User: I want to learn what makes a nanobody better against one particular target, starting from a given design and changing it step by step. These are the two chains.
Target, a DUF3077 domain-containing protein from Pseudomonas: MFTTAFTTFIEEQINLAEQKLHNGKSARLDDVAFGKLGFYLALRRVLEGTSTPEDLGLIEAVNDTLQALKLLDNDETFLAGIKQ
Starting nanobody: QVQLVESGGGLVQAGGSLRLACIASGRTSSIKRMAWFRQAPGKEREFVAAIIFRLGLKYYGESVKGRFTISRDNAKNTVYLQMNRLKPEDTAVYFCAADDSPGGNVFDEEGYDFWGQGTQVTVSS

The predicted pose of the binder on its target:
């Protein structure tokens, strides 16, 4: 179980990105919003347990990067601080 | 190529606790997630809990949330299920399952390639 604050943050980011894509002026996509939506949707699916292998790969790559940067210990995940 | 052995089952009175263990052997370095399922007499197999190793994420079935805890011994290829405040409805054979190529829904038994033989848990009233 993830905290209400974190879950709320994820839903807010999804809603924000969807609004930016929905309010597009033409056939052109807001590439930044599209990228963010993809990430937050993947993260939501991982947290819910309904992810694809590609979703897991994406989220694991983020965690591996944080470990390589020494922002996390090698046995730590950026999701471990979230109560379940 | 991966073998799973459950232990810790037995008879316990309602309100009691049990701790199940699942020990993996063989090509265990490929295991990405492990889960517990259970099957009561006359019922379909039911998801109990799962853990994804790399991300440390844990998932629980609604009927056990708050009472059961899944955990992993990082130094061993062992996953535990701590079962507290047991009810007669928890009576079932508990199966350990594992997957080395995680895909799709963690709750679906079809997503797990390796299975233990099960351990009986009986909760008397």
């Amino acid at each position: 179980m993830f905290t209400t604050a974190f879950t709320t943050f994820i839903e807010e980011q999804i809603n924000l990105a969807e609004q930016k894509l929905h309010n597009g002026k033409s056939a052109r996509l807001d590439d930044v919003a599209f990228g963010k939506l993809g990430f937050y949707l993947a993260l939501r699916r991982v947290l819910e347990g309904t992810s694809t292998p590609e979703d897991l790969g994406l989220i694991e790559a983020v965690n591996d990067t944080l470990q390589a940067l020494k922002l996390l210990d090698n046995d730590e995940t950026f999701l471990a601080g979230i109560k379940q | 190529q991966v073998q799973l052995v459950e232990s810790g089952g037995g008879l316990v009175q309602a309100g009691g606790s049990l701790r199940l263990a699942c020990i993996a052997s063989g090509r265990t370095s490929s295991i990405k997630r492990m889960a517990w399922f259970r099957q009561a007499p006359g019922k379909e197999r039911e998801f109990v809990a799962a853990i994804i190793f790399r991300l440390g994420l844990k998932y629980y079935g609604e009927s056990v949330k708050g009472r059961f805890t899944i955990s992993r011994d990082n130094a061993k290829n062992t996953v535990y299920l701590q079962m507290n405040r047991l009810k007669p409805e928890d009576t079932a054979v508990y199966f350990c399952a594992a997957d080395d190529s995680p895909g799709g829904n963690v709750f679906d038994e079809e997503g797990y390639d390796f299975w233990g033989q099960g351990t009986q848990v009986t909760v008397s009233s």
How does the starting design sit on the target?

Reply: Mostly through two loops, CDR2 and CDR3, numbering each chain sequentially. In CDR2, the binder's R54 forms salt bridges with the target's E60 and D64. L55 packs against I59, E60 and L79, and its backbone hydrogen-bonds to T77. L57 rests on F2, V46 and L79, K58 lies against Q84, and Y59 hydrogen-bonds to the backbone of V46 while packing on E48 and G49. In CDR3, G104 and V106 pair backbone to backbone with the target's S51 and G49, and F107 also packs on G49. All of this is modelled: nobody has made or tested any of these binders, and every structure and binding effect here is a computed prediction.

User: Start at the edge of CDR2. K58 packs on the target's Q84. What does K58→T do?

Reply: Very little: the variant scores level with the parent, which stays as it is. T58 gives up the packing on Q84 and hydrogen-bonds to the target's K83 instead. One modest polar contact probably stands in for another.

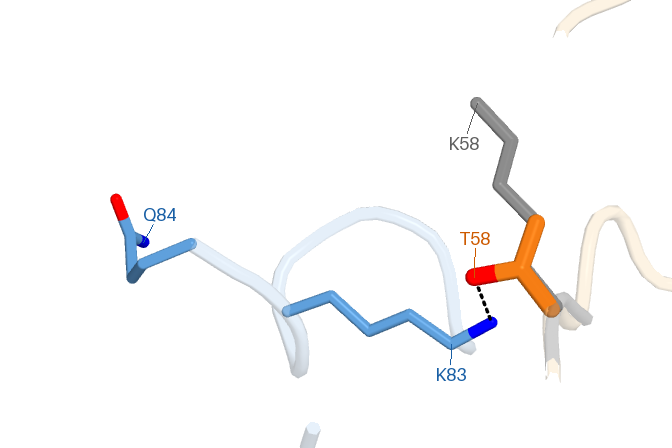
Close-up of K58→T beside the target's K83 and Q84, with the old side chain in gray, the new one in orange and the target's residues in blue. These views use one predicted model apiece and draw its polar contacts as dashes; the text goes by what most predictions agree on, which may be fewer bonds.

User: Now a double variant, R54→F with V106→M. R54 has its salt bridges to the target's E60 and D64, and V106 has its backbone pairing with G49. Does the pair help?

Reply: It is computed to be strongly unfavorable, so neither substitution is kept. The model no longer places this variant reliably, so there are no new contacts to trust. Phenylalanine has no charge to offer two acidic residues, which may explain part of the loss. The share due to V106→M can't be separated.

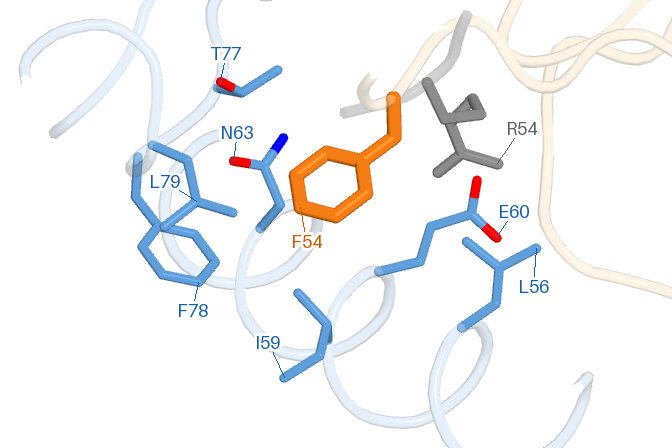
Close-up of R54→F, with the target's L56, I59, E60, N63, T77, F78 and L79.

User: Consider three substitutions together: L55→F, P102→G and G104→S. L55 packs on the target's I59, E60 and L79, P102 grazes P53 and L56, and G104 pairs with the backbone of S51.

Reply: The triple variant comes out about even with the parent, and the parent is retained. F55 spreads over I59, E60, N63, T77 and L79, while S104 keeps the backbone pairing with S51 and G102 makes only slight contact with S51 and L56. Elsewhere, R54 loses its packing on E60 and L57 its packing on L79. Those losses may offset the wider reach of the larger aromatic ring, though the three effects can't be told apart.

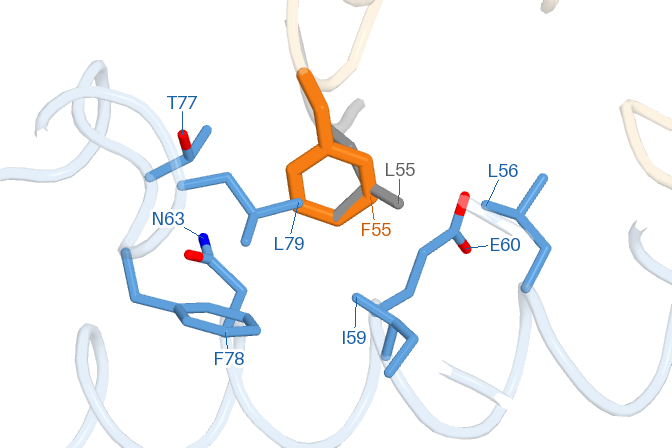
Close-up of L55→F, with the target's L56, I59, E60, N63, T77, F78 and L79.

User: What about I52→E, L55→G and G104→R in one variant? I52 only brushes the target's L56, and the other two residues have the contacts already described.

Reply: This variant is predicted to diminish binding severely, and the parent stands. No dependable placement emerges for any of the three new residues. Glycine at 55 removes the side chain that packed on I59 and L79, and a charged glutamate is a poor match for L56. Either could contribute, but the combination doesn't say which matters most.

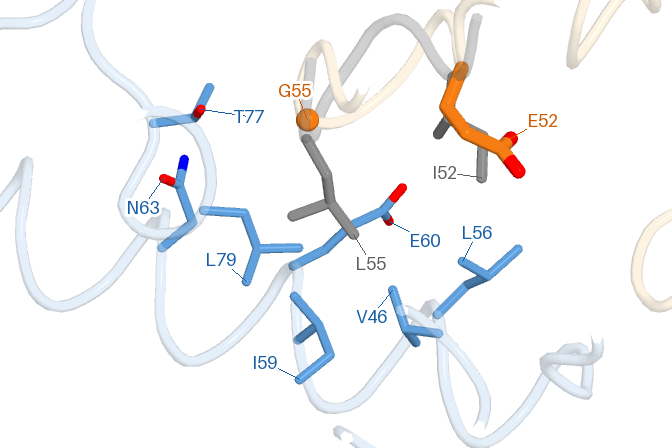
Close-up of L55→G and I52→E, with the target's V46, L56, I59, E60, N63, T77 and L79.

User: Then take position 104 alone. G104 shares a backbone-to-backbone hydrogen bond with the target's S51. How does G104→T fare?

Reply: No real change is predicted, and the parent is kept. T104 makes only light contact with G49 and S51, and the backbone hydrogen bond is no longer seen. The computed ranking therefore doesn't seem to depend much on that one bond.

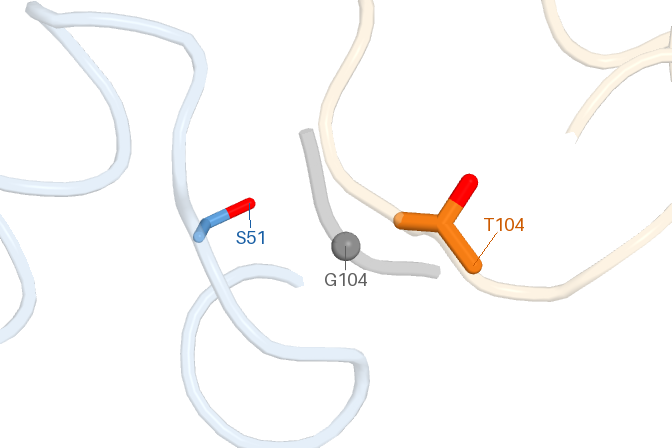
Close-up of G104→T beside the target's S51.

User: Next is L55→R together with V106→Y. L55 sits on the target's I59, E60 and L79 with a backbone bond to T77, and V106 packs on G49 and pairs with its backbone. Could a positive charge at 55 use E60?

Reply: The prediction says no: the variant scores far below the parent and is set aside. Its placement is too uncertain to show whether R55 ever reaches E60. A charged side chain is likely to be a poor replacement for leucine beside I59 and L79, but V106→Y changes at the same time and may share the blame.

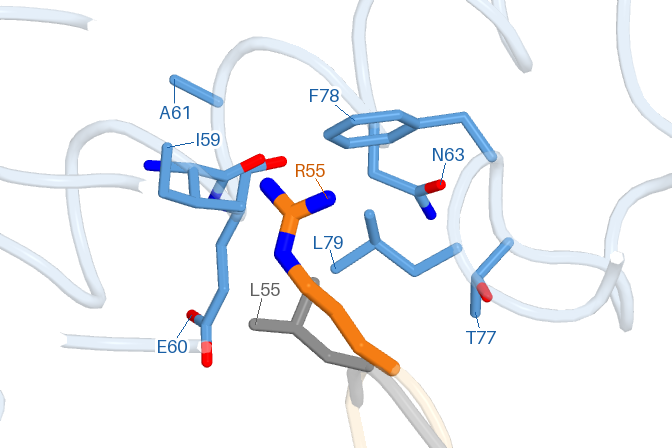
Close-up of L55→R, laid onto the parent's pose, with the target's I59, E60, A61, N63, T77, F78 and L79.

User: Can position 55 be tested by itself? Suppose L55→D is the only substitution.

Reply: On its own, it is computed to be highly unfavorable, and the parent remains. The modelled complex is again too unsure to give contacts. Here the loss belongs to position 55 alone. Aspartate is polar and negative, so it suits neither the greasy I59 and L79 nor the acidic E60.

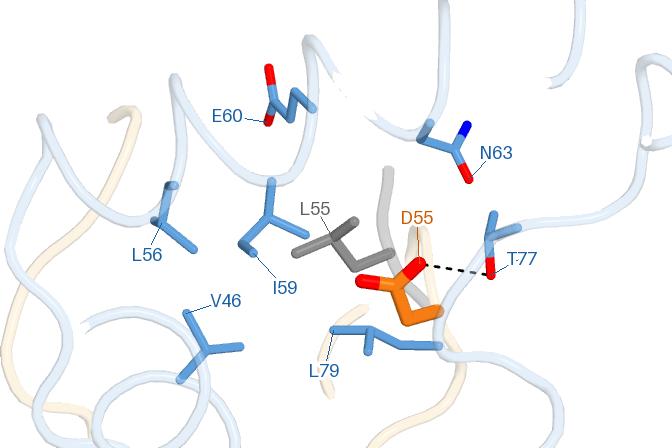
Close-up of L55→D, with the target's V46, L56, I59, E60, N63, T77 and L79.

User: One residue along, G56 has no side chain and just touches the target's T77. What happens with G56→K?

Reply: This variant is predicted to boost binding, by a clear margin, and it becomes the new parent. K56 hydrogen-bonds to the backbone of the target's D75 and packs on T77. A long, polar side chain probably gains contacts that glycine can't make.

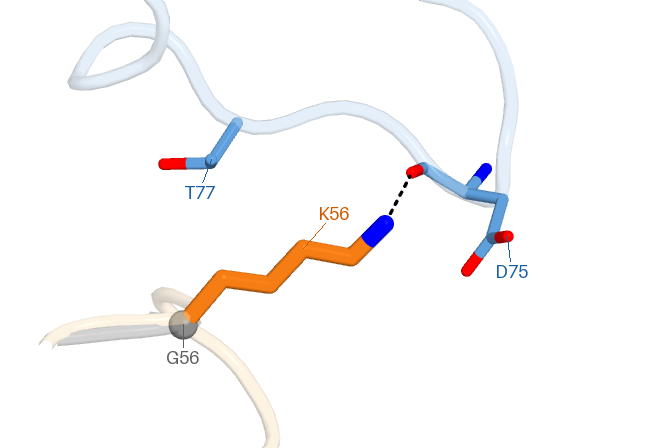
Close-up of G56→K beside the target's D75 and T77.

User: With K56 in place, try L57→W and D99→G. In this parent, L57 packs on the target's F2, L47 and L79, while D99 has no steady contact with the target.

Reply: The pair scores clearly above the parent, so both substitutions are carried forward. W57 packs on L47, L79, I82 and Q84 and hydrogen-bonds to the backbone of L47. G99, like D99, has no lasting contact. The large aromatic side chain, which can also hydrogen-bond, is the likelier source of the gain, though this variant alone can't prove it.

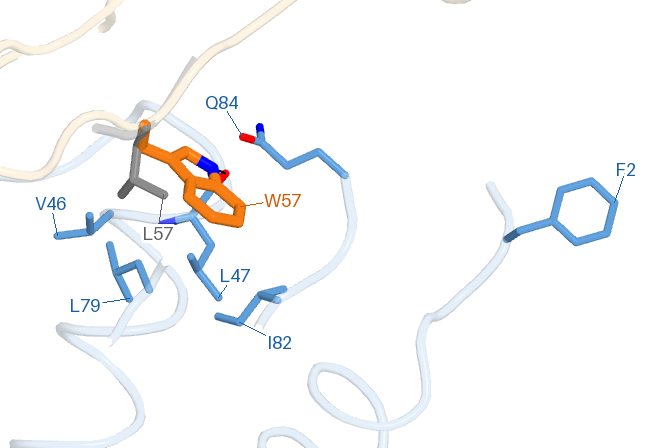
Close-up of L57→W, with the target's F2, V46, L47, L79, I82 and Q84.

User: So reverse just that one: W57→L, leaving G99 alone. W57 is the residue on L47, L79, I82 and Q84. Does the score hold?

Reply: It falls a long way below the parent, and W57 stays. L57 packs only on V46 and L79, without the hydrogen bond to L47 or the contacts with I82 and Q84. This isolates the tryptophan's value when G99 is present, and its greater size and its hydrogen bond are the plausible reasons. The effect of D99→G by itself remains unknown.

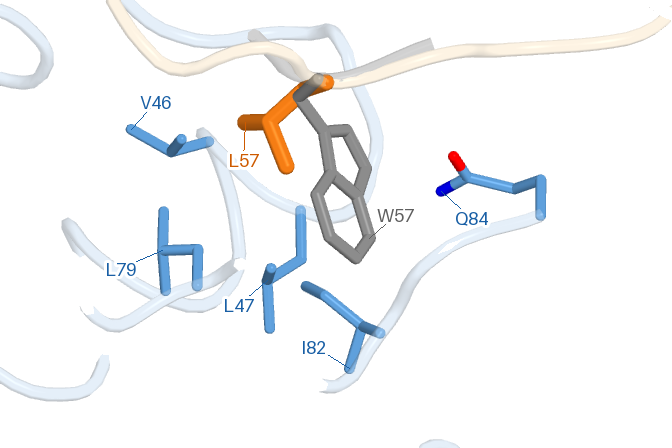
Close-up of W57→L, with the target's V46, L47, L79, I82 and Q84.

User: Back to 104, where glycine pairs with the backbone of the target's S51. Does an acidic side chain matter there, as in G104→D?

Reply: Hardly at all. The variant ranks alongside the parent, which doesn't change. D104 keeps the backbone-to-backbone hydrogen bond with S51, and its side chain adds no listed contact. That fits a position where the side chain has little to do.

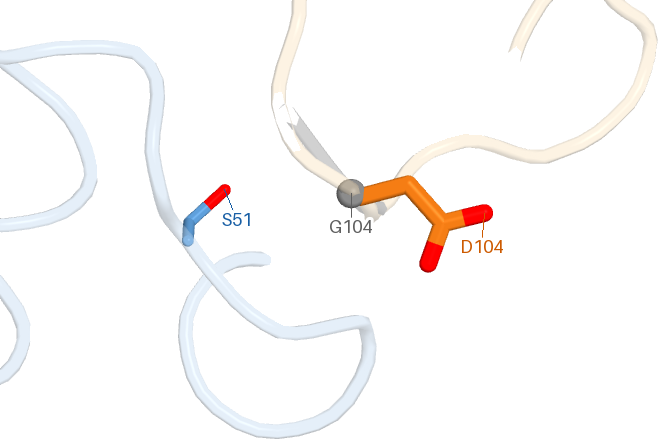
Close-up of G104→D beside the target's S51.

User: Now a CDR3 triple: S101→R, F107→R and D108→L. F107 packs on the target's E48 and G49, while S101 and D108 have no steady contact. Is giving up an aromatic ring a mistake?

Reply: Not by this prediction. The triple variant is computed to be favorable, plainly so, and all three substitutions enter the parent. R107 trades the packing for a hydrogen bond to the backbone of E48. R101 and L108 still have no steady target contact. The new polar contact at 107 may help, but the gain belongs to the set, since no variant separates the three.

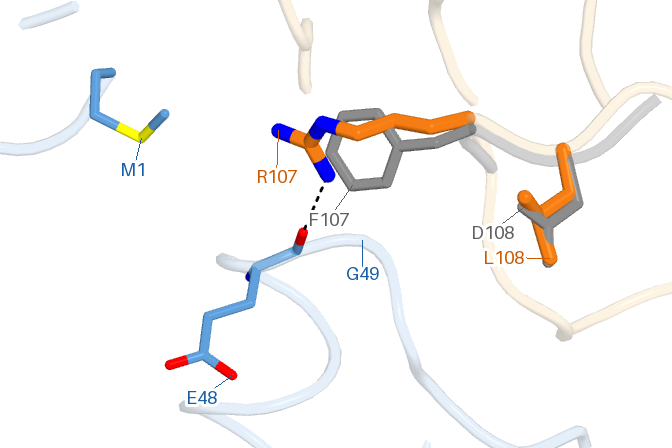
Close-up of F107→R and D108→L, with the target's M1, E48 and G49.

User: Consider I52→R with W57→M. I52 lightly touches the target's V46 and L56, and W57 has its broad contact and its bond to L47. Could arginine's new reach make up for a smaller residue at 57?

Reply: It doesn't appear to: the variant scores below the parent, which is retained. R52 does gain hydrogen bonds to S51 and to the backbone of G49, and it packs on L56. M57, however, keeps only L47 and L79. Losing the aromatic side chain and its hydrogen bond probably costs more than R52 brings, although I52→R isn't tested alone.

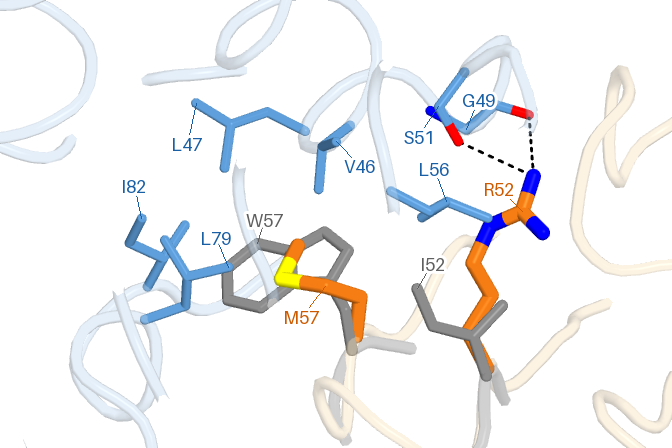
Close-up of W57→M and I52→R, with the target's V46, L47, G49, S51, L56, L79 and I82.

User: What if the positive charge at 54 is kept but the residue changes? The variant is R54→K with G111→S. R54 packs on the target's E60 and bridges to E60 and D64, and G111 has no steady contact.

Reply: The result is essentially a tie, and the parent is left alone. K54 still packs on E60 and keeps a salt bridge with D64, though not the one with E60. S111 makes no steady contact. Preserving the positive charge is a reasonable explanation for the small effect.

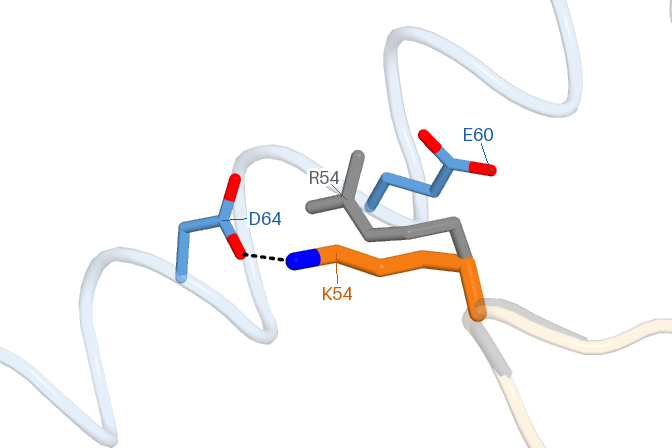
Close-up of R54→K beside the target's E60 and D64.

User: Y59 hydrogen-bonds to the backbone of the target's V46 and packs on E48 and G49. What do Y59→N and G104→Q do together?

Reply: Together they are predicted to diminish binding, and the parent stands. N59 hydrogen-bonds to the backbone of L47 and E48, but the packing on E48 and G49 is gone. Q104 only skims G49 and S51, and P102 loses its packing on P53. Asparagine is smaller and lacks an aromatic ring, which may be why its hydrogen bonds don't compensate. The role of Q104 is unresolved.

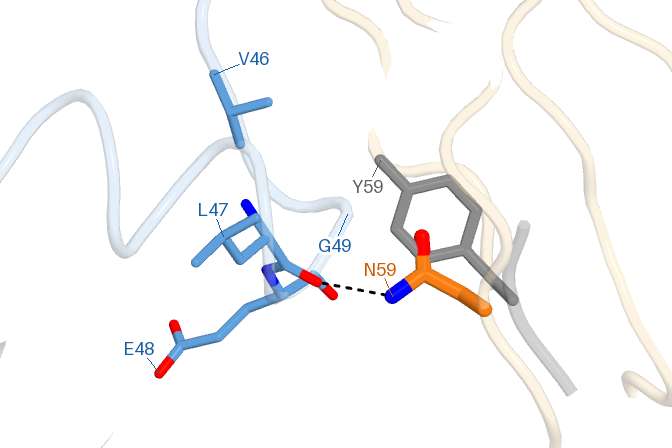
Close-up of Y59→N, with the target's V46, L47, E48 and G49.

User: And a more drastic change at the same place, Y59→G, joined by G103→L? G103 lightly touches the target's S51, T52, P53 and L56.

Reply: Here the computed drop is large, and neither substitution is adopted. The variant has no trustworthy placement, so its contacts can't be read. Glycine removes everything the tyrosine side chain supplied, a likely contributor, but leucine at 103 could be harmful too.

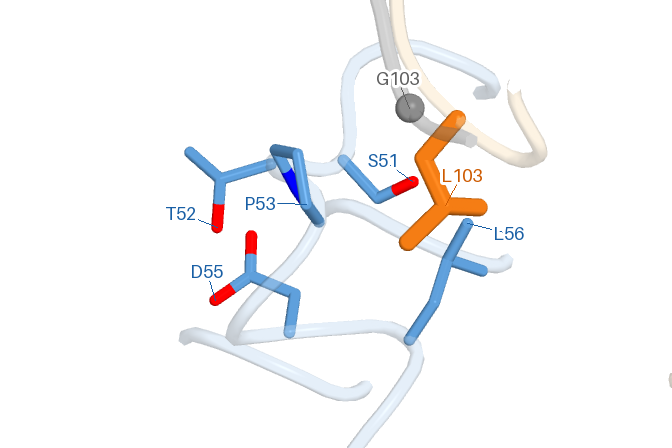
Close-up of G103→L, laid onto the parent's pose, with the target's S51, T52, P53, D55 and L56.

User: Does R54→K behave the same without the change at 111? R54 still has its salt bridges to E60 and D64.

Reply: Yes, the single variant also scores on a par with the parent, and R54 is kept. K54 again packs on the target's E60 and bridges to D64. Lysine appears to be a workable stand-in because it carries the same positive charge.

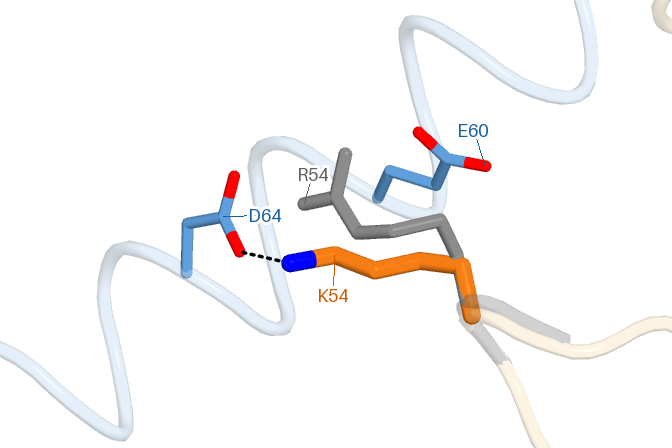
Close-up of R54→K as a single substitution, beside the target's E60 and D64.

User: Now two conservative-looking changes, I52→L and L55→V. I52 brushes V46 and L56, while L55 packs on I59, E60 and L79 and bonds to T77 through its backbone. Is staying hydrophobic enough?

Reply: Apparently not. The variant is computed to be unfavorable, and the parent is unchanged. V55 stays near I59, E60, T77 and L79 but touches them only weakly, and the backbone bond to T77 disappears. L52 just grazes L56. Valine is smaller than leucine and may fill the site less well, though the two substitutions aren't separated.

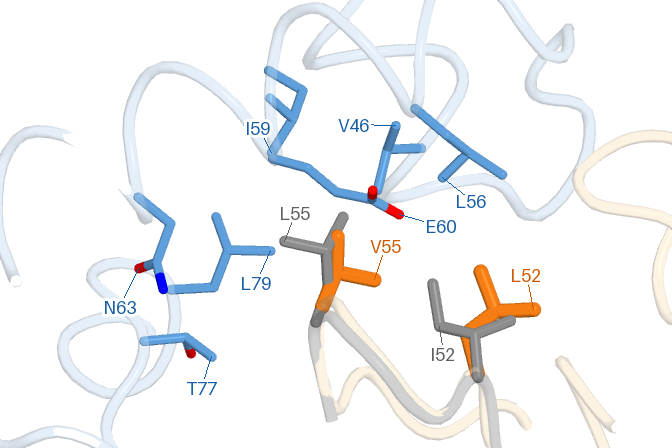
Close-up of L55→V and I52→L, with the target's V46, L56, I59, E60, N63, T77 and L79.

User: Take R54→Y with P102→A. R54 has its acidic partners, and P102 packs on the target's P53. Can tyrosine's hydroxyl replace the charge?

Reply: Not well enough, it seems: this variant scores below the parent, and both original residues stay. Y54 packs on E60 and N63 and hydrogen-bonds to N63 and D64, so it is far from idle. Still, it has no positive charge for the acidic pair, a probable cost. A102 has only faint contact with P53 and L56, and L55 loses its backbone bond to T77, so the blame may be shared.

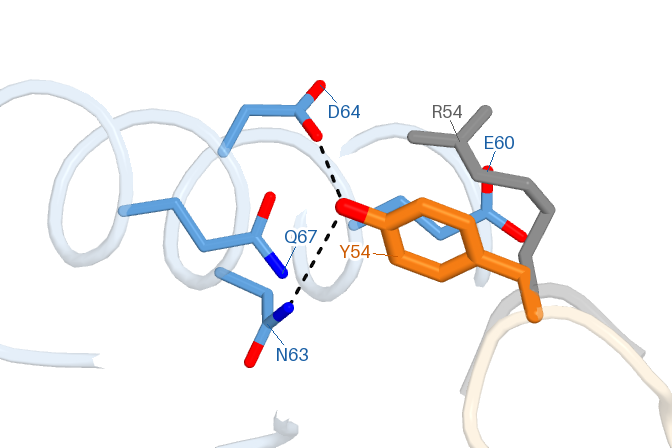
Close-up of R54→Y, with the target's E60, N63, D64 and Q67.

User: Which design is the best overall, then, and how far is it from the start?

Reply: It is the parent carrying G56→K, L57→W, D99→G, S101→R, F107→R and D108→L. It is predicted to rank far above the starting design, and its modelled interface is confident. The R54 salt bridges, the L55 packing and the Y59 contacts all remain, now joined by K56, W57 and R107.
Best design: QVQLVESGGGLVQAGGSLRLACIASGRTSSIKRMAWFRQAPGKEREFVAAIIFRLKWKYYGESVKGRFTISRDNAKNTVYLQMNRLKPEDTAVYFCAAGDRPGGNVRLEEGYDFWGQGTQVTVSS

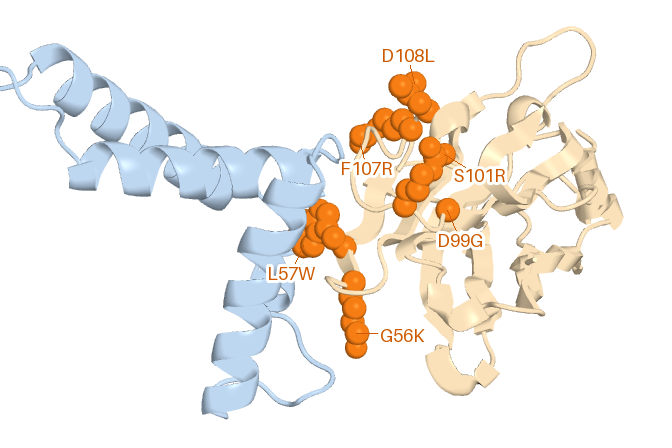
The whole final complex, with the target in pale blue, the binder in pale orange and the side chains that differ from the start as orange spheres.

User: What does this target want from a binder, judging by these predictions?

Reply: They favor a CDR2 that does most of the work, with each position matched to its surroundings. At 54, keep a positive charge facing the target's E60 and D64. Arginine and lysine score alike, while the variants with phenylalanine or tyrosine fall behind, each alongside a second change.

At 55, the predictions favor a sizeable hydrophobic residue against I59 and L79. Leucine serves well, and phenylalanine holds level in a triple variant. Aspartate is clearly to be avoided; glycine, arginine and valine also appear in losing variants, though never alone.

At 56, lysine is preferred to glycine, with contacts to D75 and T77. At 57, tryptophan is the strong choice, across L47, L79, I82 and Q84. Going back to leucine is costly, and methionine appears in a losing pair. At 59, the evidence leans toward keeping tyrosine near V46, E48 and G49, but both replacements came with other changes.

CDR3 is less settled. Position 104 tolerates serine, threonine or aspartate, so its side chain seems to matter little. Arginine at 107 is favored only as part of a winning triple. V106 is best left alone for now: both variants that change it lose heavily, but each also changes a key CDR2 residue.

The broader lesson is to match charge with charge and hydrophobic with hydrophobic, and not to judge a substitution by its new hydrogen bonds alone. R52, N59 and Y54 all gain some, yet the variants containing them are still predicted to bind less well.